The target is a porin family protein from Rhodobacterales.

Target sequence: MASKLLPALFLTVCLPVAAAAQDARSWAGPYVGLQYAIGNGAQSYGAGSDYDLEGTGVGLYGGYLWAHGAWAFGAELAYARTDYVEVDPATGESFSDYVFTYTVDLKARVGYAVGPALIYGVLGYGHSEYEDGAPEDLFHINAPIYGLGVDYMVSDRFVVGLEVLRRDLDADSRFTADLTTVTLRAALRF

Starting binder sequence: DDSEEFAEFLIELFLSFAENDDPSDAFRSVAEKLEERAEDFEDDDDRDAVLLLKDAFKAAASSQ

Computed backbone of the complex, before any changes:
Amino acid sequence: MASKLLPALFLTVCLPVAAAAQDARSWAGPYVGLQYAIGNGAQSYGAGSDYDLEGTGVGLYGGYLWAHGAWAFGAELAYARTDYVEVDPATGESFSDYVFTYTVDLKARVGYAVGPALIYGVLGYGHSEYEDGAPEDLFHINAPIYGLGVDYMVSDRFVVGLEVLRRDLDADSRFTADLTTVTLRAALRF
Amino acid sequence: DDSEEFAEFLIELFLSFAENDDPSDAFRSVAEKLEERAEDFEDDDDRDAVLLLKDAFKAAASSQ
């Protein structure tokens, strides 16, 4: 049900303005905002050591968009403090000492303006910190990130948005993880 | 030149956020930086946006 609703919602937003000329110039320029993410994923150490990942993230983001016709493209940085912790899938027990503690992302965005909305794709590279049982056992993981989002211009300066992002986390041949986040965000344009 | 100034501004916000592990304190540090930097914006509308952004970060800090 949910997977069919997301594509249908996207198509519904696009249809009302498909015949009109679109212009992305209002999206151009710098912006800074706040983000709140909810994440779920999976993690494996191999040899039957499989866990879920669950948690939230909060932070800021900022970037710059350029416009050409109905298209906008640009770069964005995002920084979140996170608590994506390991969860035993059988019992639901959380292990707070096994946790992704922050993410720093560099993103490229390409979007298409549809009325007050910008529907975009994102591709980038994320840097995260993982605490492996103790504060002194820190690992830093760099991973590709990709996803889709929609920004909505509430006013000439105020933007709200929703972004779904995937992180394919591999530290070495034994450690694999993936994380999907749904992020609510809000920004001011300058 | 203007893009370099914006990049420096953004990096300063990120560094202020990074000063604290606790999200509430991190948001508050960003709000303080925004208030400090607001005077660097000559355009009144831009300065008002920076100050509004400062208030948003203060609110985020209080909600943590």

Every structure and outcome here is a computer prediction of the interface, and none is a laboratory measurement.

## F9W

How does the F9W variant stack up against the starting design, the current lead? It falls far behind in predicted binding. F9, in the binder's first helix, only grazes target V32 and F190, yet tryptophan there leaves the binder without a reliable placement. The larger ring may not fit, though such slight contacts explain little.

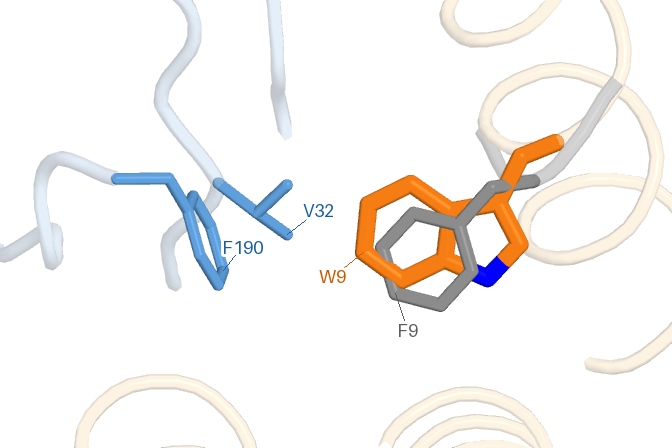
F9W near target V32 and F190, with the old side chain gray, the new one orange and target residues blue. Throughout, dashed lines are the polar contacts of just the one model drawn; the text goes by what most predictions agree on, which may be fewer bonds.

## F17Y

Would you say F17Y pushes the binder's affinity up or down? Sharply down, the prediction says. F17, in helix 1, rests against target G59, L60, Y79, A80 and R81. Tyrosine keeps all but A80 and adds a hydrogen bond to the backbone of target V58. Perhaps accommodating the hydroxyl in this snug site costs more than the bond returns.

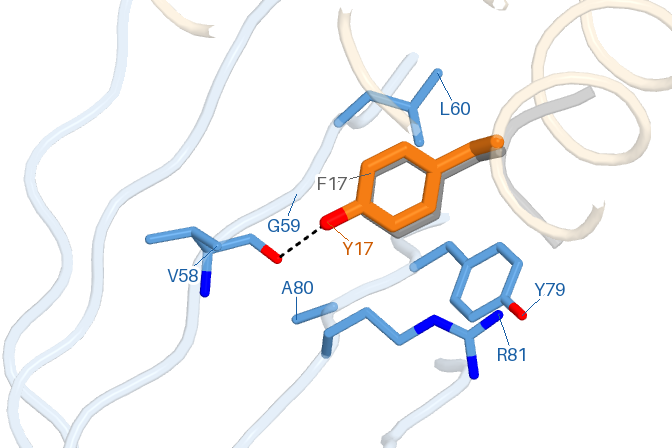
F17Y among target V58, G59, L60, Y79, A80 and R81.

## A18L+A49K

Is binding enhanced by A18L+A49K? No, predicted binding is greatly diminished. Binder A18 lies against target Y79 and makes a backbone hydrogen bond with R81, while A49, in helix 3, touches target F190. With both enlarged, no dependable complex emerges. Leucine may crowd the interface, or lysine may repel nearby target R157, but the two effects cannot be separated.

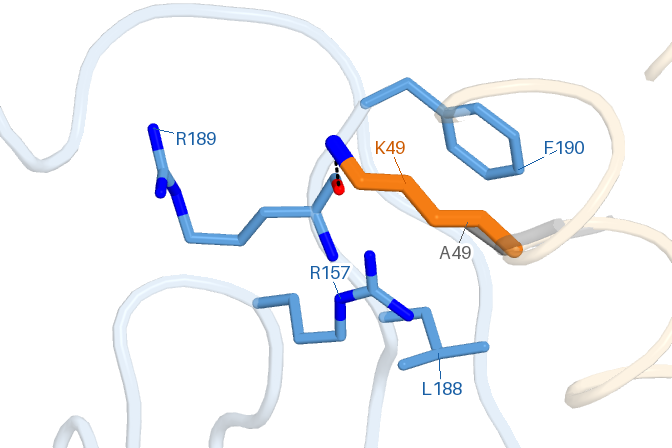
A49K beside target R157, L188, R189 and F190.

## F14G+F57M

Does the F14G+F57M variant lose affinity? Yes, it is predicted to lose a great deal. Binder F14 covers target L60, L77, A78 and Y79, and F57 meets L34 and L60. Without both rings, the binding arrangement becomes uncertain. Glycine removes a hydrophobic side chain and tends to weaken helices, so it is a plausible culprit, although F57M may contribute.

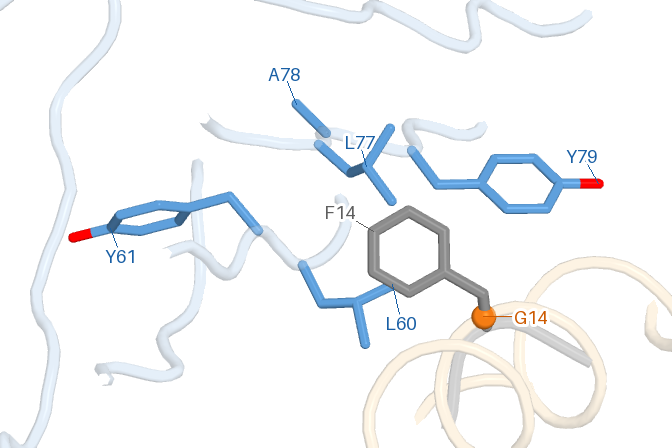
F14G, laid onto the earlier design's pose, with target L60, L77, A78 and Y79.

## L13N+A18Q

Where does L13N+A18Q stand against the current lead? Its modelled binding is far behind. Binder L13 touches target V32, and A18 sits against Y79. The variant brings polar amides to both spots and finds no convincing placement. Burying amides without hydrogen-bond partners is costly, which could explain a loss at either position.

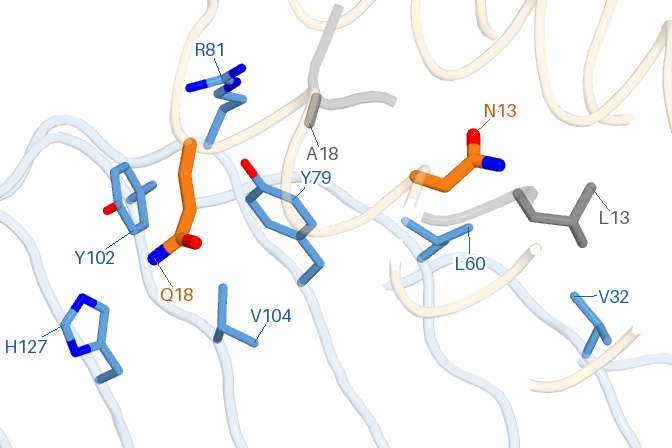
L13N+A18Q, laid onto the earlier design's pose, near target V32, L60, Y79 and R81.

## F6L+D45Y

Which way do you think F6L+D45Y moves affinity? Steeply down, by prediction. Binder F6 spreads over target P30, Y31, V32 and G63, whereas D45 only brushes R157. The variant cannot be placed with confidence. Leucine may cover that patch less well than a flat ring, but the loss of negative charge near the arginine could also matter.

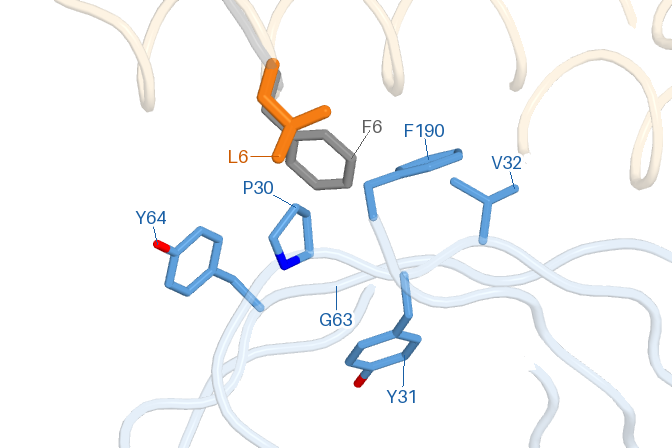
F6L, laid onto the earlier design's pose, with target P30, Y31, V32 and G63.

## F14M

Does F14M enhance binding to the target? Yes, predicted binding is enhanced. Methionine retains the old ring's contacts with target L60, L77, A78 and Y79 and also reaches Y61. Its flexible, nonpolar chain may follow this surface more closely than a rigid ring can. F14M is carried into the current lead.

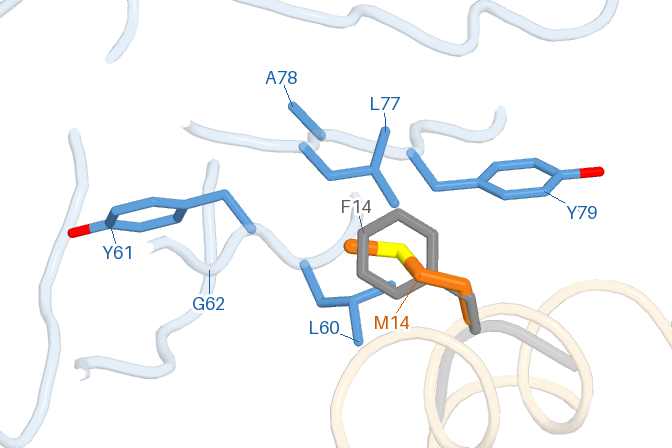
F14M against target L60, Y61, L77, A78 and Y79.

## S3A+L52M

Does S3A+L52M cost the binder affinity? Yes, the computed affinity falls. At the start of helix 1, alanine keeps serine's contact with target Y64 and adds W66. In helix 3, methionine meets target L188 as leucine did. Elsewhere, binder F17 slips off target A80. These small shifts do not clearly account for the decline.

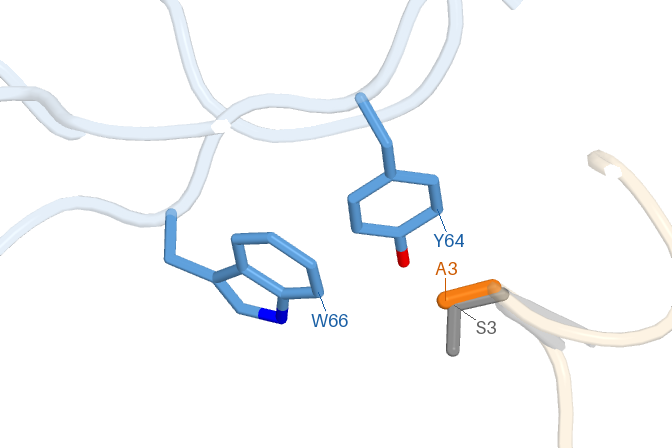
S3A next to target Y64 and W66.

## F27Y+L52E+A56M

How does F27Y+L52E+A56M compare with the current lead? It comes out ahead in predicted binding. In helix 2, Y27 keeps phenylalanine's contacts with target L34, V58 and G59 and adds hydrogen bonds to the backbone of Q35 and G59. Binder E52 still touches target L188. Where A56 scarcely reached target L34, methionine spans L34, F158, A186 and L188.

Binder L13, F17 and A60 lose their packing against target V32, A80 and L34, respectively. Covering more hydrophobic surface and pairing with backbone groups could both outweigh that, but no single mutation can be credited. All three join the current lead.

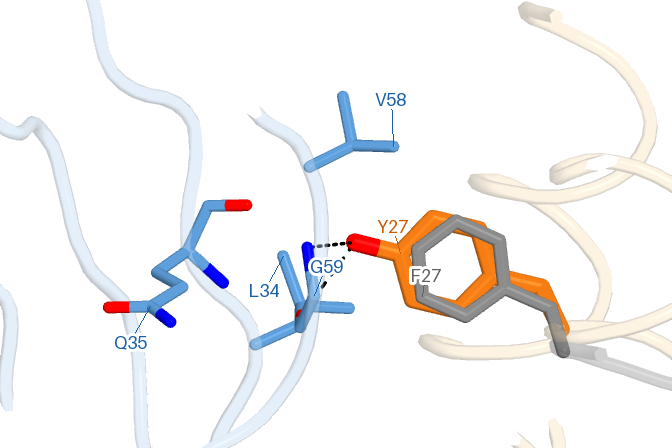
F27Y with target L34, Q35, V58 and G59.

## Y27M+D45S

In your view, does Y27M+D45S raise or lower affinity? Neither, it seems from the prediction. Binder M27 still meets target L34, V58 and G59 but cannot make tyrosine's hydrogen bonds, while S45 gains one to target R157. Binder F17, A49 and A60 also pick up contacts. Either tyrosine's bonds are dispensable or these gains offset them. The current lead keeps Y27 and D45.

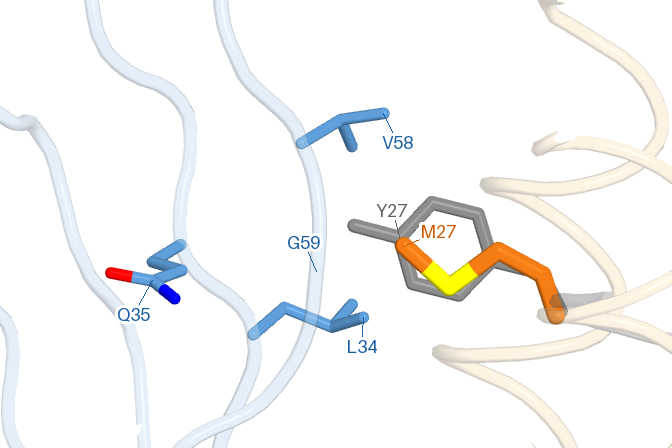
Y27M with target L34, Q35, V58 and G59.

## L10F+A49T

Is binding strengthened by L10F+A49T? Yes, it is predicted to improve. In the current lead, L10 packs only against target G62, whereas phenylalanine covers V32, L60, Y61, G62 and L77. Glycine has no side chain, so it probably leaves a hollow that suits a ring. Binder T49 keeps the contact with target F190 and adds a hydrogen bond to R157.

Nearby, binder F57 gains target V32, while M14 gives up Y61 and A78. Either mutation could drive the improvement, and both pass into the current lead.

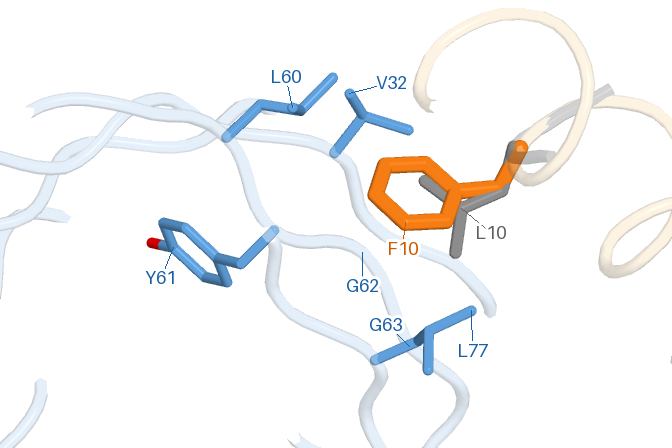
L10F over target V32, L60, Y61, G62 and L77.

## L13S

Does the L13S variant give up affinity? Yes, the predicted loss is large. Binder L13 only skims target V32 and L60, and serine skims L60 alone. The effects spread further: binder S3, F6 and V30 lose target Y64, G63 and L60, respectively, while F9 settles against V32. Leucine may therefore help hold the binder's helices in position, which would also fit the result with L13N+A18Q.

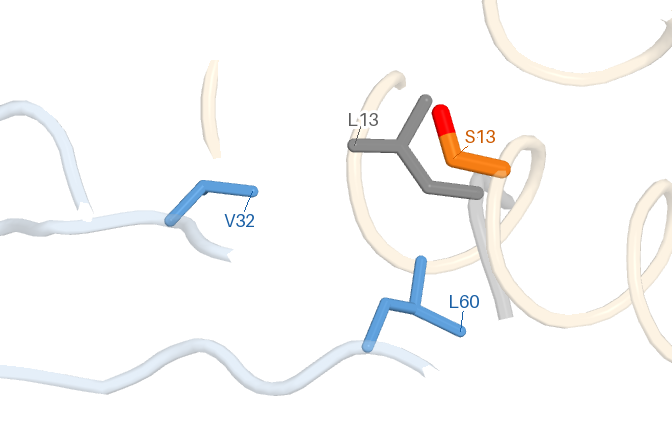
L13S near target V32 and L60.

## S3F+V50F+Q64V

How does S3F+V50F+Q64V measure up to the current lead? It trails far behind in modelled binding. Each new side chain keeps its predecessor's partners: F3 meets target Y64 and W66, F50 meets F190, and the binder's terminal V64 just brushes target V58. Binder T49 gains target L188, and D46 loses F190. The added bulk may strain the fit, but the contacts leave so large a drop unexplained.

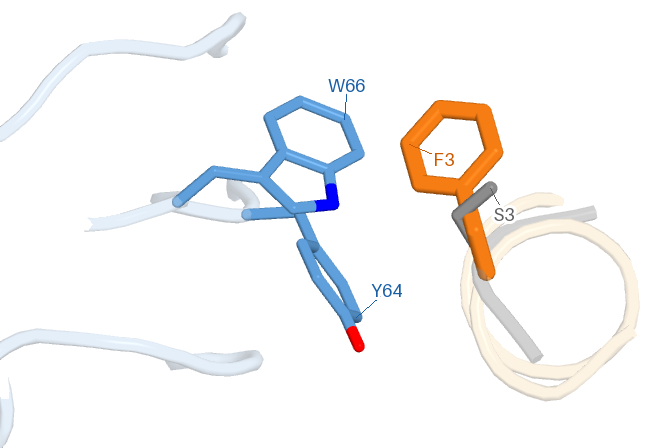
S3F beside target Y64 and W66.

## M14L+E19V

Would you expect M14L+E19V to shift affinity up or down? In neither direction, the prediction suggests. Binder L14 lies against target L77 and Y79 just as methionine does, and position 19 has no lasting target contact as either glutamate or valine. A medium-sized nonpolar side chain seems sufficient at 14. The current lead is unchanged.

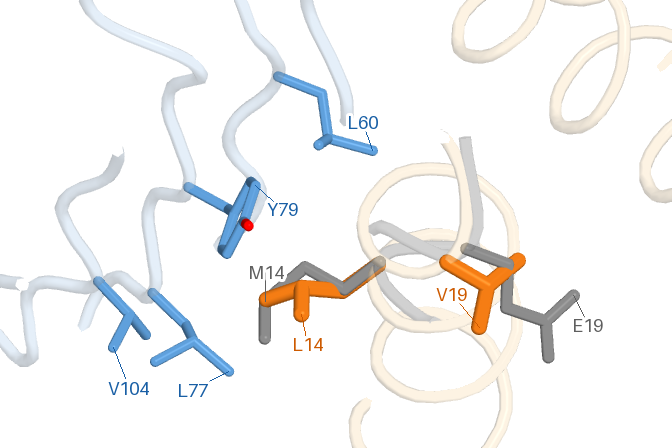
M14L+E19V, with target L60, L77, Y79 and V104.

## F17I

Does F17I improve binding? No, predicted binding is severely diminished. Binder F17 lies across target G59, L60, Y79 and R81, and with isoleucine no trustworthy arrangement remains. A shorter, branched side chain probably cannot reproduce the ring's flat coverage. Taken with F17Y, this suggests a site sensitive to both shape and polarity.

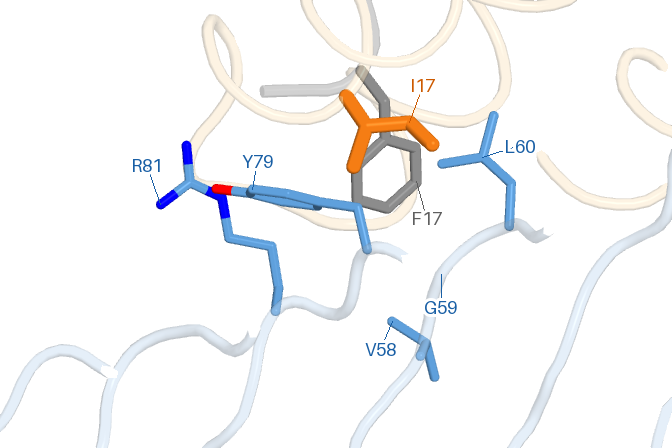
F17I, laid onto the earlier design's pose, with target G59, L60, Y79 and R81.

## E19Q

Does the E19Q variant lose affinity? No, predicted affinity is roughly preserved. Neither glutamate nor glutamine at binder position 19 makes a persistent contact with the target, so removing the charge probably changes little, in keeping with M14L+E19V. The current lead retains E19.

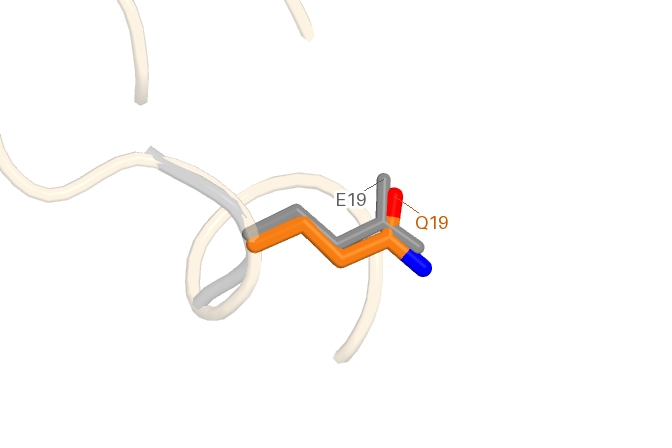
E19Q, with no target residue close enough to be drawn.

## F6A+I11V+L53Y

How does F6A+I11V+L53Y fare against the current lead? Its predicted binding lags far behind. Binder F6 covers target P30, Y31, V32, G63 and F190, L53 nestles against V32, L188 and F190, and I11 only grazes L77. The variant has no well-defined placement. Stripping the ring from position 6 or forcing a larger, more polar residue into 53 could each be responsible.

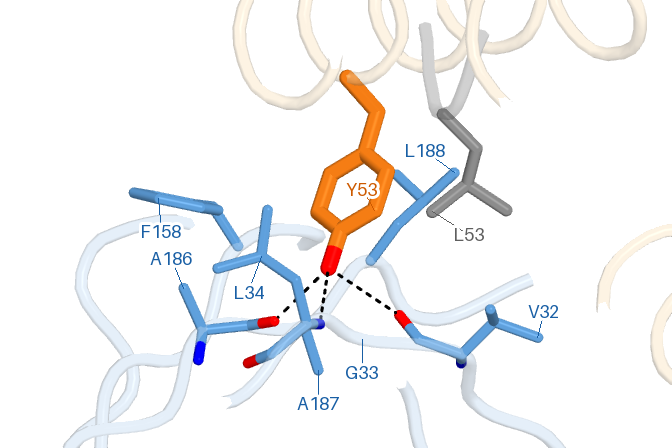
L53Y among target V32, L34, F158, A186 and L188.

## F17L+N20Y+P23V

What is your guess for F17L+N20Y+P23V, affinity up or down? Far down, according to the prediction. Binder F17 covers target G59, L60, Y79 and R81, N20 makes a backbone hydrogen bond with R81 from the following loop, and P23 touches V58 as helix 2 begins. The variant cannot be reliably positioned. Losing the ring fits the F17I result, though the other mutations may also distort the turn between the helices.

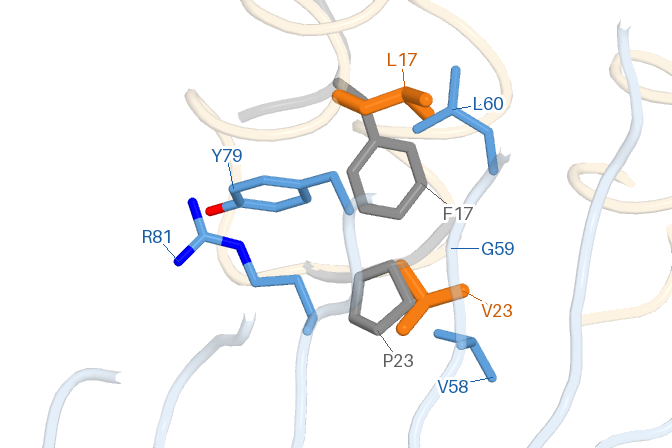
F17L and P23V, laid onto the earlier design's pose, with target V58, G59, L60, Y79 and R81.

## What this target wants

The best design overall carries L10F+F14M+F27Y+A49T+L52E+A56M. It has a confidently modelled interface and is predicted to bind far better than the starting design.

Final binder sequence: DDSEEFAEFFIELMLSFAENDDPSDAYRSVAEKLEERAEDFEDDDDRDTVLELKDMFKAAASSQ

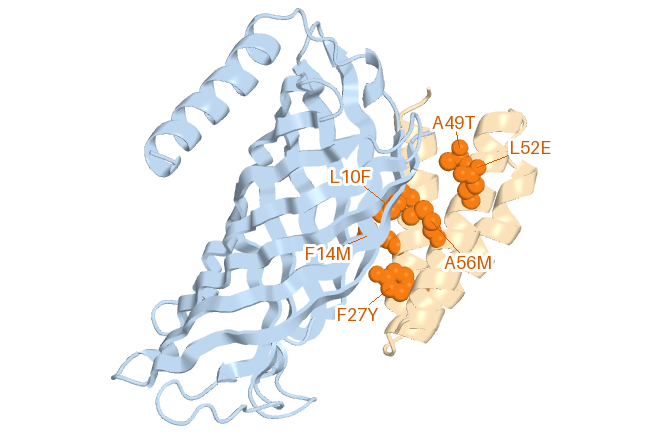
The whole final complex, with the target pale blue, the binder pale orange and side chains that differ from the start as orange spheres.

The predictions favor broad hydrophobic coverage of the target's strands around V32, L34, L60, L77, Y79 and L188. On binder helix 1, that means phenylalanine at 6, 10 and especially 17, each lying by a target glycine, with leucine at 13 and methionine or leucine at 14. Tyrosine, or possibly methionine, suits position 27. On helix 3, L53, M56 and F57 complete the nonpolar face. Several of these preferences rest on mutations tested only in combination.

Polar contacts in the model center on the target's arginines. Binder A18 and N20 make backbone hydrogen bonds with R81, and D21 forms a salt bridge to it. At R157, binder T49 supplies a hydrogen bond and E52 a salt bridge. Binder position 19 tolerates change.

The predictions argue against tryptophan at binder position 9, small polar residues at 13, and every replacement tried for F17, even one that adds a hydrogen bond. With less certainty, they also discourage shrinking F6, glycine at 14, lysine at 49 and added bulk at 3, 18, 50 or 53.